# Designing a minibinder for a putative pre-16S rRNA nuclease

The surface covered by this binder runs across a loop, a short strand and neighbouring helices of a putative pre-16S rRNA nuclease from Bacteroidota. It mixes hydrophobic patches with polar and charged side chains. The binder is a helical protein of 91 residues. All structures and outcomes here are computed, with each effect judged by comparing predicted interfaces, and none is measured.

The target sequence: MARILSIDYGAKRCGIAITDPMRVLAYPLTTVHKKDLLNFVIDYCLQNEVDTIVIGEPINNNEKLSPIEIEIQGFINQLEKKLSTVDIVRIDESFTSKMAVRVMIDAGAKKKQRQKKENIDKISAAIILQDYLKMLEL

The starting binder: SLREQLEYLMEAKSADEFRERLRDLLGDRVKELAKQEEEVIEIMFKVIANRFVDMAVEMRGMDPSEIDPEERKRIIDRVYEELKEELLRAR

Predicted starting complex, target first:
């Protein structure tokens, strides 16, 4: 059975998570610098059976399209050209538990600031993916 | 398929049967999580425990938001401890 991959697309770094092949649980996979994201995702999807990529929609109270969302649209265009058999799905981050978990992580800081940010990114991607799996049950 | 695995877990008729099916599904999958740093593992076990509590409440025909917060916490703590036990067995 194919895995589902998720991306928490950030300003500098992107968190990545993956499901098991049976799509029961979502796990943090890694955090990559934005410039490395495309090659990483393409390589991963070529080496692993992935049929869906879930990308969060950043919380935006401004009705104008954010600069990050413009970058995400361009990234999606590149993905579609390289991975024609993979479905790309968007999920509104305002309806995920991502923010509650980020607050909990910040309160328990035990790592250097950079490592903490990288852990937050890949955990956030896993939370987005876990919430997506829950939505599929409906 | 994903649907079949979720239906198998959700078809459990008792809390004990749900836990047994959960343990069967998690045992192999915990190994992939075990590769992460301890802080990441601990947070993900709480995320997984919350997911399983939501599923168990929904199987009773209830909305997850309606459960007593103290009871929810006790169940989460129990599931979390079972996940820790499976991690030790995987290592």
């Amino acid at each position: 059975m194919a895995r589902i991959l998720s991306i928490d697309y950030g300003a500098k770094r992107c968190g990545i998570a993956i499901t098991d092949p049976m799509r029961v649980l979502a796990y943090p996979l890694t955090t990559v610098h934005k410039k490395d994201l495309l090659n990483f995702v393409i390589d991963y999807c070529l080496q692993n059976e992935v049929d869906t990529i879930v990308i969060g929609e950043p919380i935006n109270n401004n009705e104008k399209l954010s600069p990050i969302e413009i970058e995400i649209q361009g990234f999606i265009n590149q993905l579609e050209k390289k991975l024609s058999t993979v479905d790309i799905v968007r999920i509104d981050e305002s309806f995920t538990s991502k923010m509650a978990v980020r607050v909990m992580i910040d309160a328990g800081a035990k790592k250097k600031q950079r490592q903490k940010k990288e852990n937050i990114d890949k955990i956030s991607a896993a939370i987005i993916l876990q919430d997506y799996l829950k939505m599929l049950e409906l | 398929s994903l649907r079949e695995q979720l239906e198998y877990l959700m078809e459990a008729k008792s809390a004990d049967e749900f836990r047994e099916r959960l343990r069967d599904l998690l045992g192999d999958r915990v190994k992939e999580l075990a590769k992460q740093e301890e802080e990441v593992i601990e947070i993900m076990f709480k995320v997984i425990a919350n997911r399983f509590v939501d599923m168990a409440v929904e199987m009773r025909g209830m909305d997850p938001s309606e459960i007593d917060p103290e009871e929810r916490k006790r169940i989460i703590d129990r599931v979390y401890e079972e996940l820790k036990e499976e991690l030790l067995r995987a290592r």

Every mutation is in the binder, and each design is built on the best design so far and compared with it.

1. What does Glu37Asp do to a binder loop residue that hydrogen-bonds to the target's Gln115 and Asn119? The design comes out behind in the prediction, and the model cannot place it reliably on the target. Aspartate keeps the charge but is one carbon shorter, so it may fail to reach those amides.

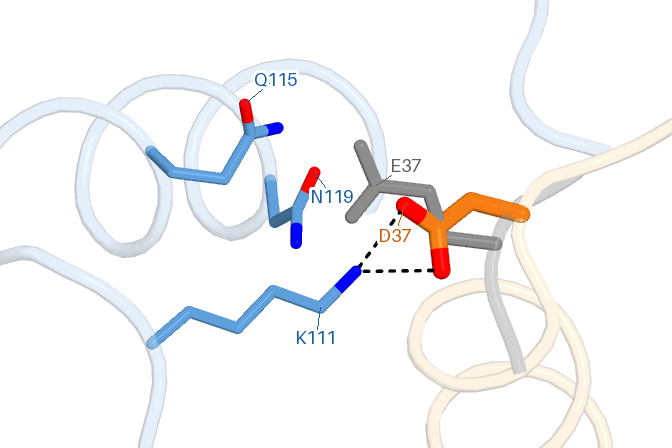
Glu37Asp near Lys111, Gln115 and Asn119, with the old side chain in gray, the new one in orange and target residues in blue. These views use one predicted model apiece and draw its polar contacts as dashes; the text goes by what most predictions agree on, which may be fewer bonds.

2. How does Glu32Lys fare, reversing a charge in the binder's second helix where the glutamate has no consistent target contact? It is predicted to be damaging, and the binding mode becomes uncertain. No lost contact explains this, though the added positive charge could be unwelcome near the interface.

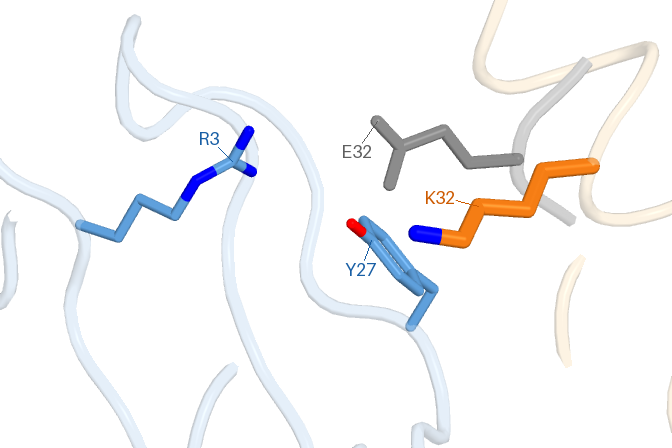
Glu32Lys with the target's Arg3 and Tyr27.

3. What happens when Arg29Gln and Gln36Asn come together? Arg29, in the second helix, rests against the target's Tyr27 and forms a salt bridge with its Asp20. Gln36, in the following loop, hydrogen-bonds to the target's Lys122 and to the backbone of its Pro28 and Leu29. The pair falls behind in the prediction, with no dependable placement. Losing the charge or shortening the amide's reach could each be responsible.

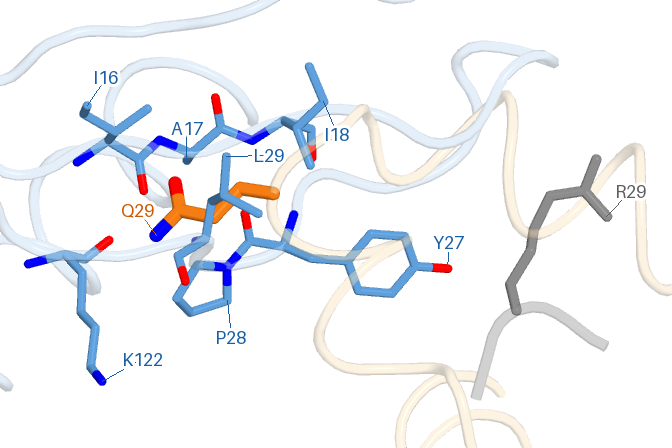
Arg29Gln overlaid on the earlier design's pose, with target residues including Ile18, Tyr27 and Pro28.

4. Does Glu39Asp matter, given that this third-helix glutamate only grazes the target's Gly108, Lys111 and Asn119? The prediction puts it behind the starting design and leaves its position on the target unresolved. Such faint contacts offer little explanation.

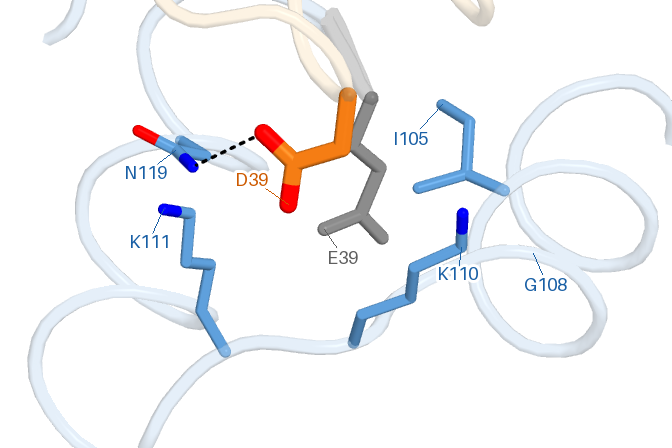
Glu39Asp beside the target's Ile105, Gly108, Lys111 and Asn119.

5. What comes of combining Leu26Ala with Met55Gln? Leu26, in the second helix, leans on the target's Leu25, while Met55, in the third, just brushes its Glu137. Together the mutations are predicted to be damaging, and no trustworthy complex emerges. Alanine would give up much of a hydrophobic contact, a plausible cause that cannot be separated from the glutamine's effect.

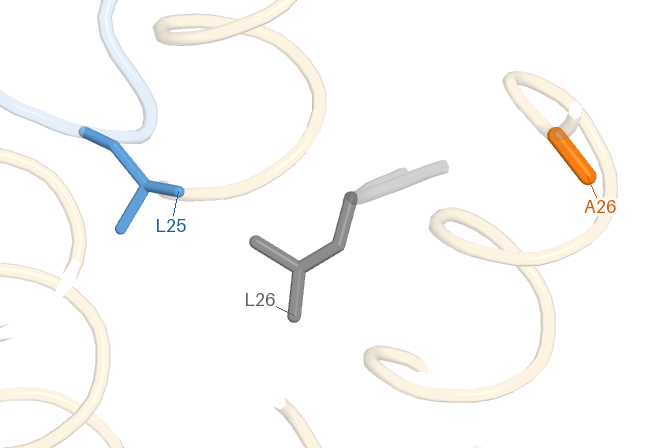
Leu26Ala near the target's Leu25, superimposed on the earlier design's pose.

6. How does the interface respond to Arg29Glu with Met44Phe? Arg29 pairs with the target's Asp20, and Met44, in the third helix, sits against its Pro28 and Ala126. This design comes out behind in the prediction, without a clear binding mode. Glutamate would face another acid, and a rigid ring may not fit where flexible methionine does. Either could account for the result.

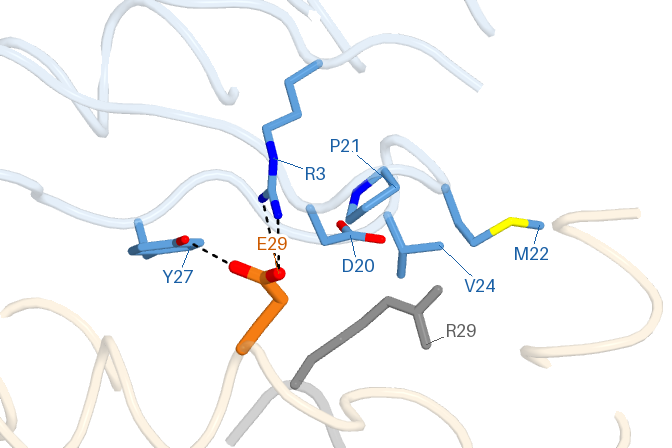
Arg29Glu among target residues including Asp20, Val24 and Tyr27.

7. What is the effect of Ser1Arg plus Leu26Glu? Ser1, at the binder's tip, has no lasting target contact, whereas Leu26 touches the target's Leu25. The combination is predicted to be damaging, and its docking is uncertain. A carboxylate is a poor partner for leucine, which makes position 26 the likelier cause, although neither mutation is tested alone.

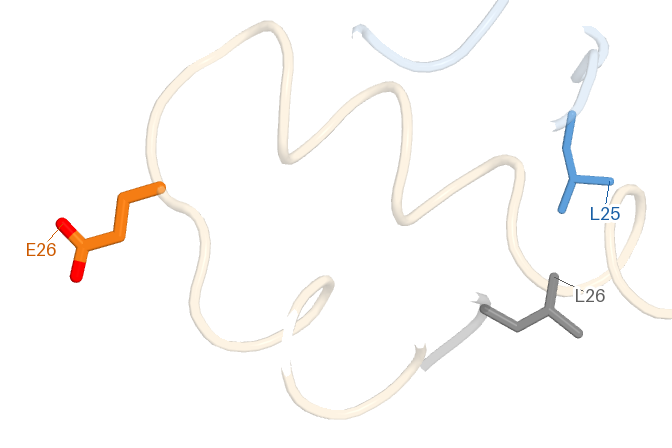
Leu26Glu and the target's Leu25, shown on the earlier design's pose.

8. Does Arg78Met change anything from the fourth helix, where the arginine makes no regular contact with the target? It comes out ahead in the prediction and becomes the best design so far. Met78 makes no regular contact either. Elsewhere, the binder's Leu2 and Arg3 now meet the target's Glu137, with a hydrogen bond from the Leu2 backbone, while the binder's Arg51 loses its salt bridge to that residue. The effect is presumably indirect, perhaps a shift in how the helices settle.

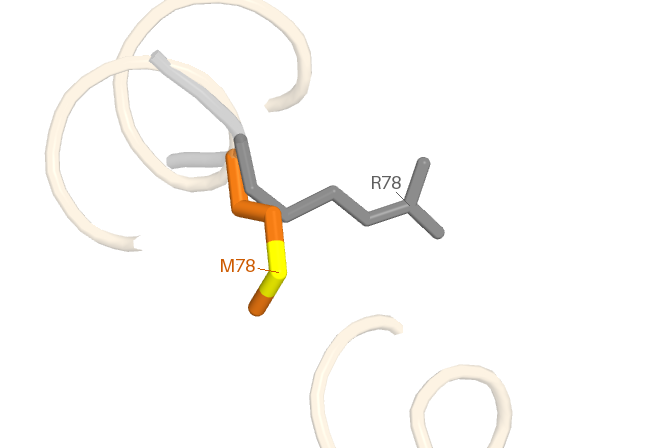
Arg78Met, with no target residue close enough to be drawn.

9. What do Gln36Thr and Met55Lys do on this background? Gln36 hydrogen-bonds to the target's strand backbone and Lys122, and Met55 now lies against the target's Lys134 and Glu137. The design comes out far behind in the prediction and cannot be placed with confidence. Threonine may be too short for glutamine's bonds, and the new lysine may repel Lys134, but their shares of the loss are unknown.

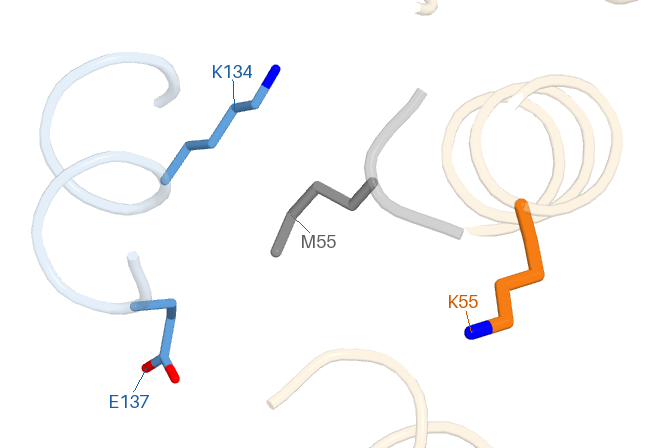
Met55Lys overlaid on the earlier design's pose, beside the target's Lys134 and Glu137.

10. How does Glu32Pro fare, now that Glu32 rests against the target's Tyr27? It is predicted to be very damaging here, leaving no reliable arrangement of the two proteins. Proline restricts the backbone and lacks an amide hydrogen, so its effect can depend heavily on its surroundings. The contacts do not establish a cause.

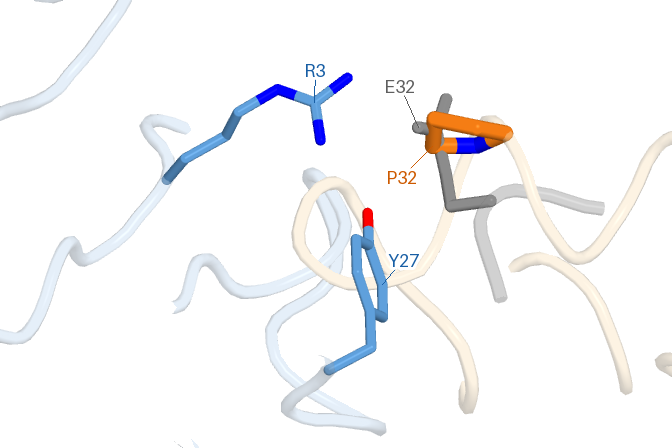
Glu32Pro on the earlier design's pose, with the target's Arg3 and Tyr27.

11. What follows from Arg51Asn, in the third helix, where the arginine lies against the target's Gln130? The mutation is predicted to be advantageous and joins Arg78Met in the best design so far. Asn51 keeps that contact and hydrogen-bonds to the target's Asp131 and Gln130 backbone. The binder's Glu58 gains a contact with the target's Leu138, while some others fade, including the Leu2 backbone bond to Glu137. A small, neutral residue may simply fit better than a long cation this close to the target's Lys134.

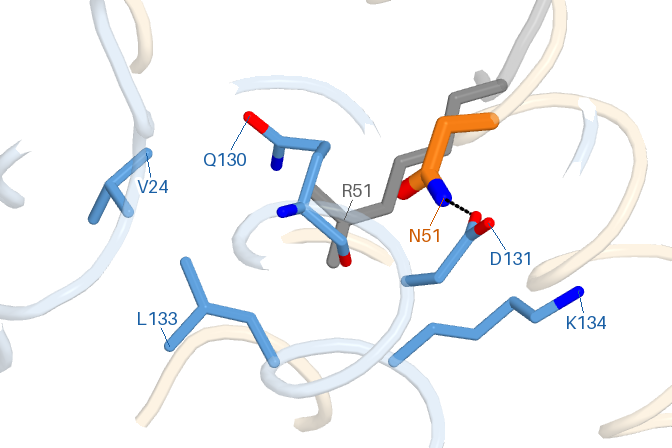
Arg51Asn with target residues including Gln130, Asp131 and Lys134.

12. What does Arg3Met do in the first helix? Arg3 lies against the target's Glu137, hydrogen-bonding to that residue's backbone and also bonding to it through its own backbone. The design lands far behind in the prediction. Met3 still touches Glu137, but those bonds disappear, as does the one between the binder's Asn51 and the target's Asp131. Nonpolar contact alone seems insufficient at this acidic site.

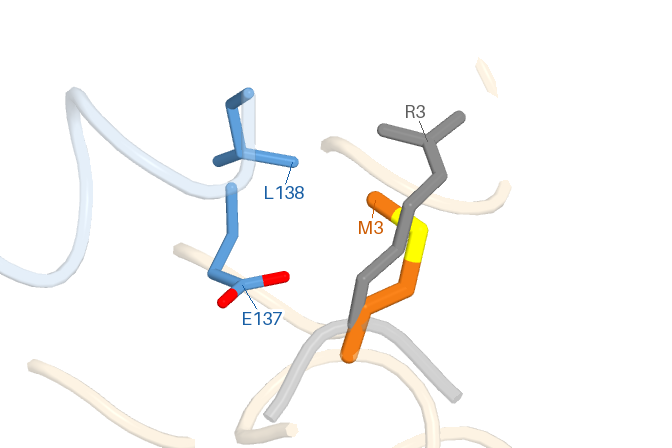
Arg3Met next to the target's Glu137 and Leu138.

13. And Arg3Glu, which puts an acid in place of the same arginine bonded to the target's Glu137? This is predicted to be severely damaging, and the model finds no convincing placement. Like methionine, glutamate has no side-chain hydrogen bond donor, and it probably adds repulsion from Glu137.

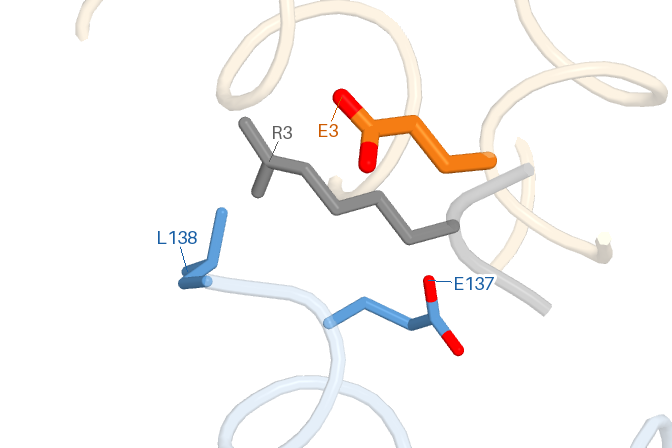
Arg3Glu beside the target's Glu137 and Leu138.

14. How does Asn51Ser compare, replacing the residue that hydrogen-bonds to the target's Asp131 and Gln130 backbone? It is predicted to be tolerated, finishing about level, so Asn51 stays. Serine touches Gln130 but makes neither bond. This suggests that asparagine's advantage over arginine owes more to its size or neutrality than to those hydrogen bonds.

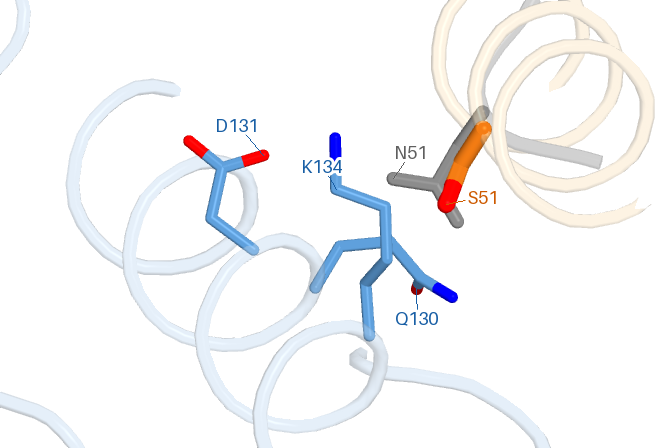
Asn51Ser with the target's Gln130, Asp131 and Lys134.

15. What about Leu2Met, where the first-helix leucine nestles against the target's Val24 and Glu137? The prediction places it far behind. Methionine keeps both neighbours and also reaches the target's Leu133, while the binder's Asn51 loses its bond to Asp131. Leucine's branched shape may seat the helix better, but the contacts do not explain so large a drop.

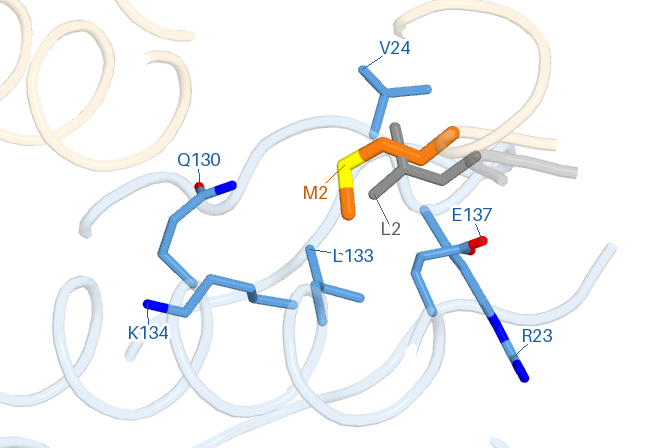
Leu2Met among target residues including Val24, Leu133 and Glu137.

16. What results from Leu25Met together with Val40Ser? The binder's Leu25, in the second helix, only skims the target's Val24, while Val40, in the third, fits against its Pro28, Asn119 and Ile123. The pair is predicted to be highly damaging. Met25 remains marginal, and Ser40 keeps only Ile123. Other contacts shift, and the binder's Gln36 loses its bond to the target's Lys122. A small polar residue in a largely hydrophobic spot is the likelier cause, though it is not isolated.

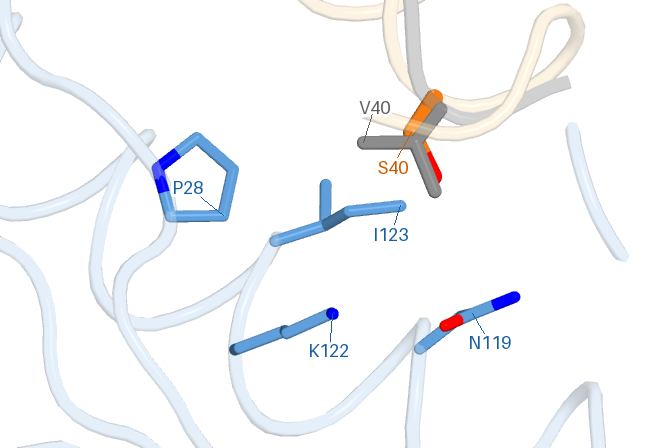
Val40Ser with the target's Pro28, Asn119, Lys122 and Ile123.

17. How do Glu32Pro and Glu39Asp behave together? Glu32 rests on the target's Tyr27, and Glu39 lightly touches its Ile105 and Asn119. The design comes out ahead in the prediction, and both mutations are carried forward. Pro32 keeps the Tyr27 contact, while Asp39 has no persistent partner. Proline's ring can suit an aromatic neighbour, but the contacts do not explain the gain. Each mutation fell behind alone in an earlier design, so the pairing or the changed background may matter, and neither can take the credit.

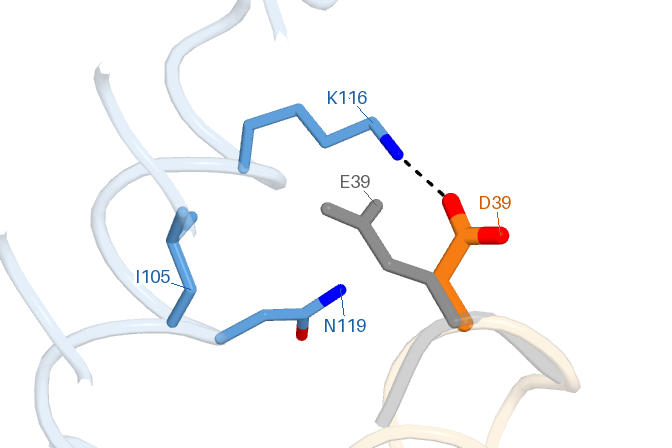
Glu39Asp near the target's Ile105, Lys116 and Asn119.

18. What does Val40Leu do where valine meets the target's Pro28, Asn119 and Ile123? It comes out far behind in the prediction, with no settled binding mode. Leucine is also hydrophobic but reaches farther, so it probably crowds a space that valine already fills.

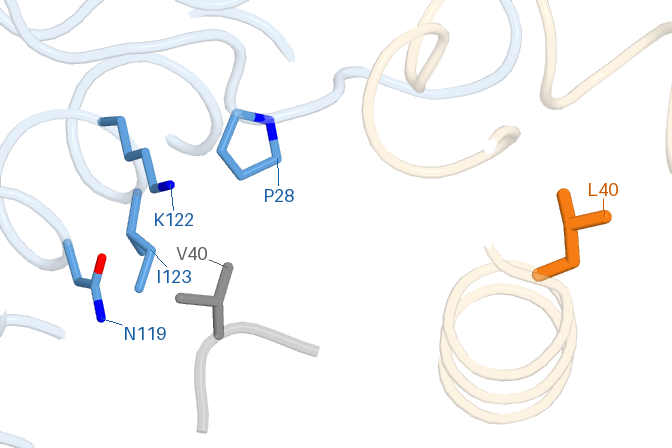
Val40Leu overlaid on the earlier design's pose, with the target's Pro28, Asn119, Lys122 and Ile123.

19. How does Glu58Met fare, replacing a third-helix residue that forms a salt bridge with the target's Lys134 and touches its Leu138? It is predicted to be damaging and is not kept. Met58 retains the Leu138 contact, and the binder's Asp54 takes over the bridge to Lys134. However, the binder's Arg3 loses its packing against Glu137, and Asn51 loses its bond to the Gln130 backbone. The original charge pair may hold this end of the interface in a better position.

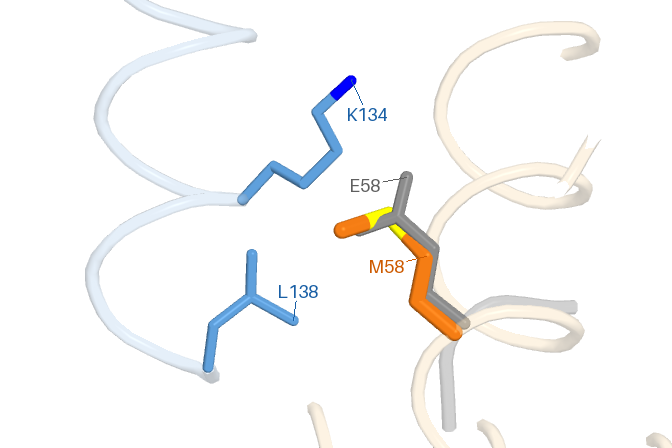
Glu58Met beside the target's Lys134 and Leu138.

The best design overall is design 17, carrying Glu32Pro, Glu39Asp, Arg51Asn and Arg78Met. It comes out far ahead of the start in the prediction, with a confidently modelled interface.

Its sequence: SLREQLEYLMEAKSADEFRERLRDLLGDRVKPLAKQEEDVIEIMFKVIANNFVDMAVEMRGMDPSEIDPEERKRIIDMVYEELKEELLRAR

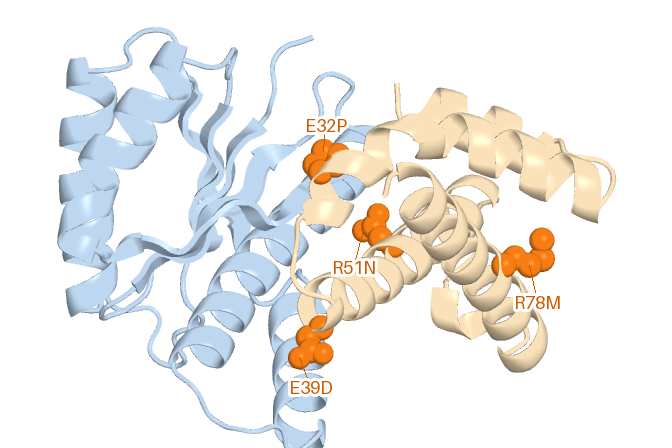
The final complex, with the target in pale blue, the binder in pale orange and side chains that differ from the start as orange spheres.

So what does this target want from a binder? The predictions favor a closely fitted hydrophobic centre, with valine at binder position 40 against the target's Pro28 and Ile123. In the final model, the binder's Ile43, Met44 and Val47 extend that patch, and its Ile48 and Phe52 cover the target's Leu25. Of these neighbours, only Met44 is ever mutated, and then as part of a pair.

Around the centre, the predictions favor polar side chains with enough reach: Glu37 for the target's Gln115 and Asn119, Arg3 for its Glu137 and Glu58 for its Lys134. Keeping Arg29 for the target's Asp20, Gln36 for its Lys122 and strand backbone, and a hydrophobic residue at position 26 also looks sensible, though that evidence comes from paired mutations. Position 2 prefers leucine to methionine, and position 51 suits a small neutral residue, either asparagine or serine. Met78 helps without a steady target contact, while Pro32 and Asp39 are supported only together, in this background.

The changes to avoid, according to the predictions, are enlarging Val40, shortening Glu37, removing the hydrogen bond donors of Arg3 and giving up the charge of Glu58.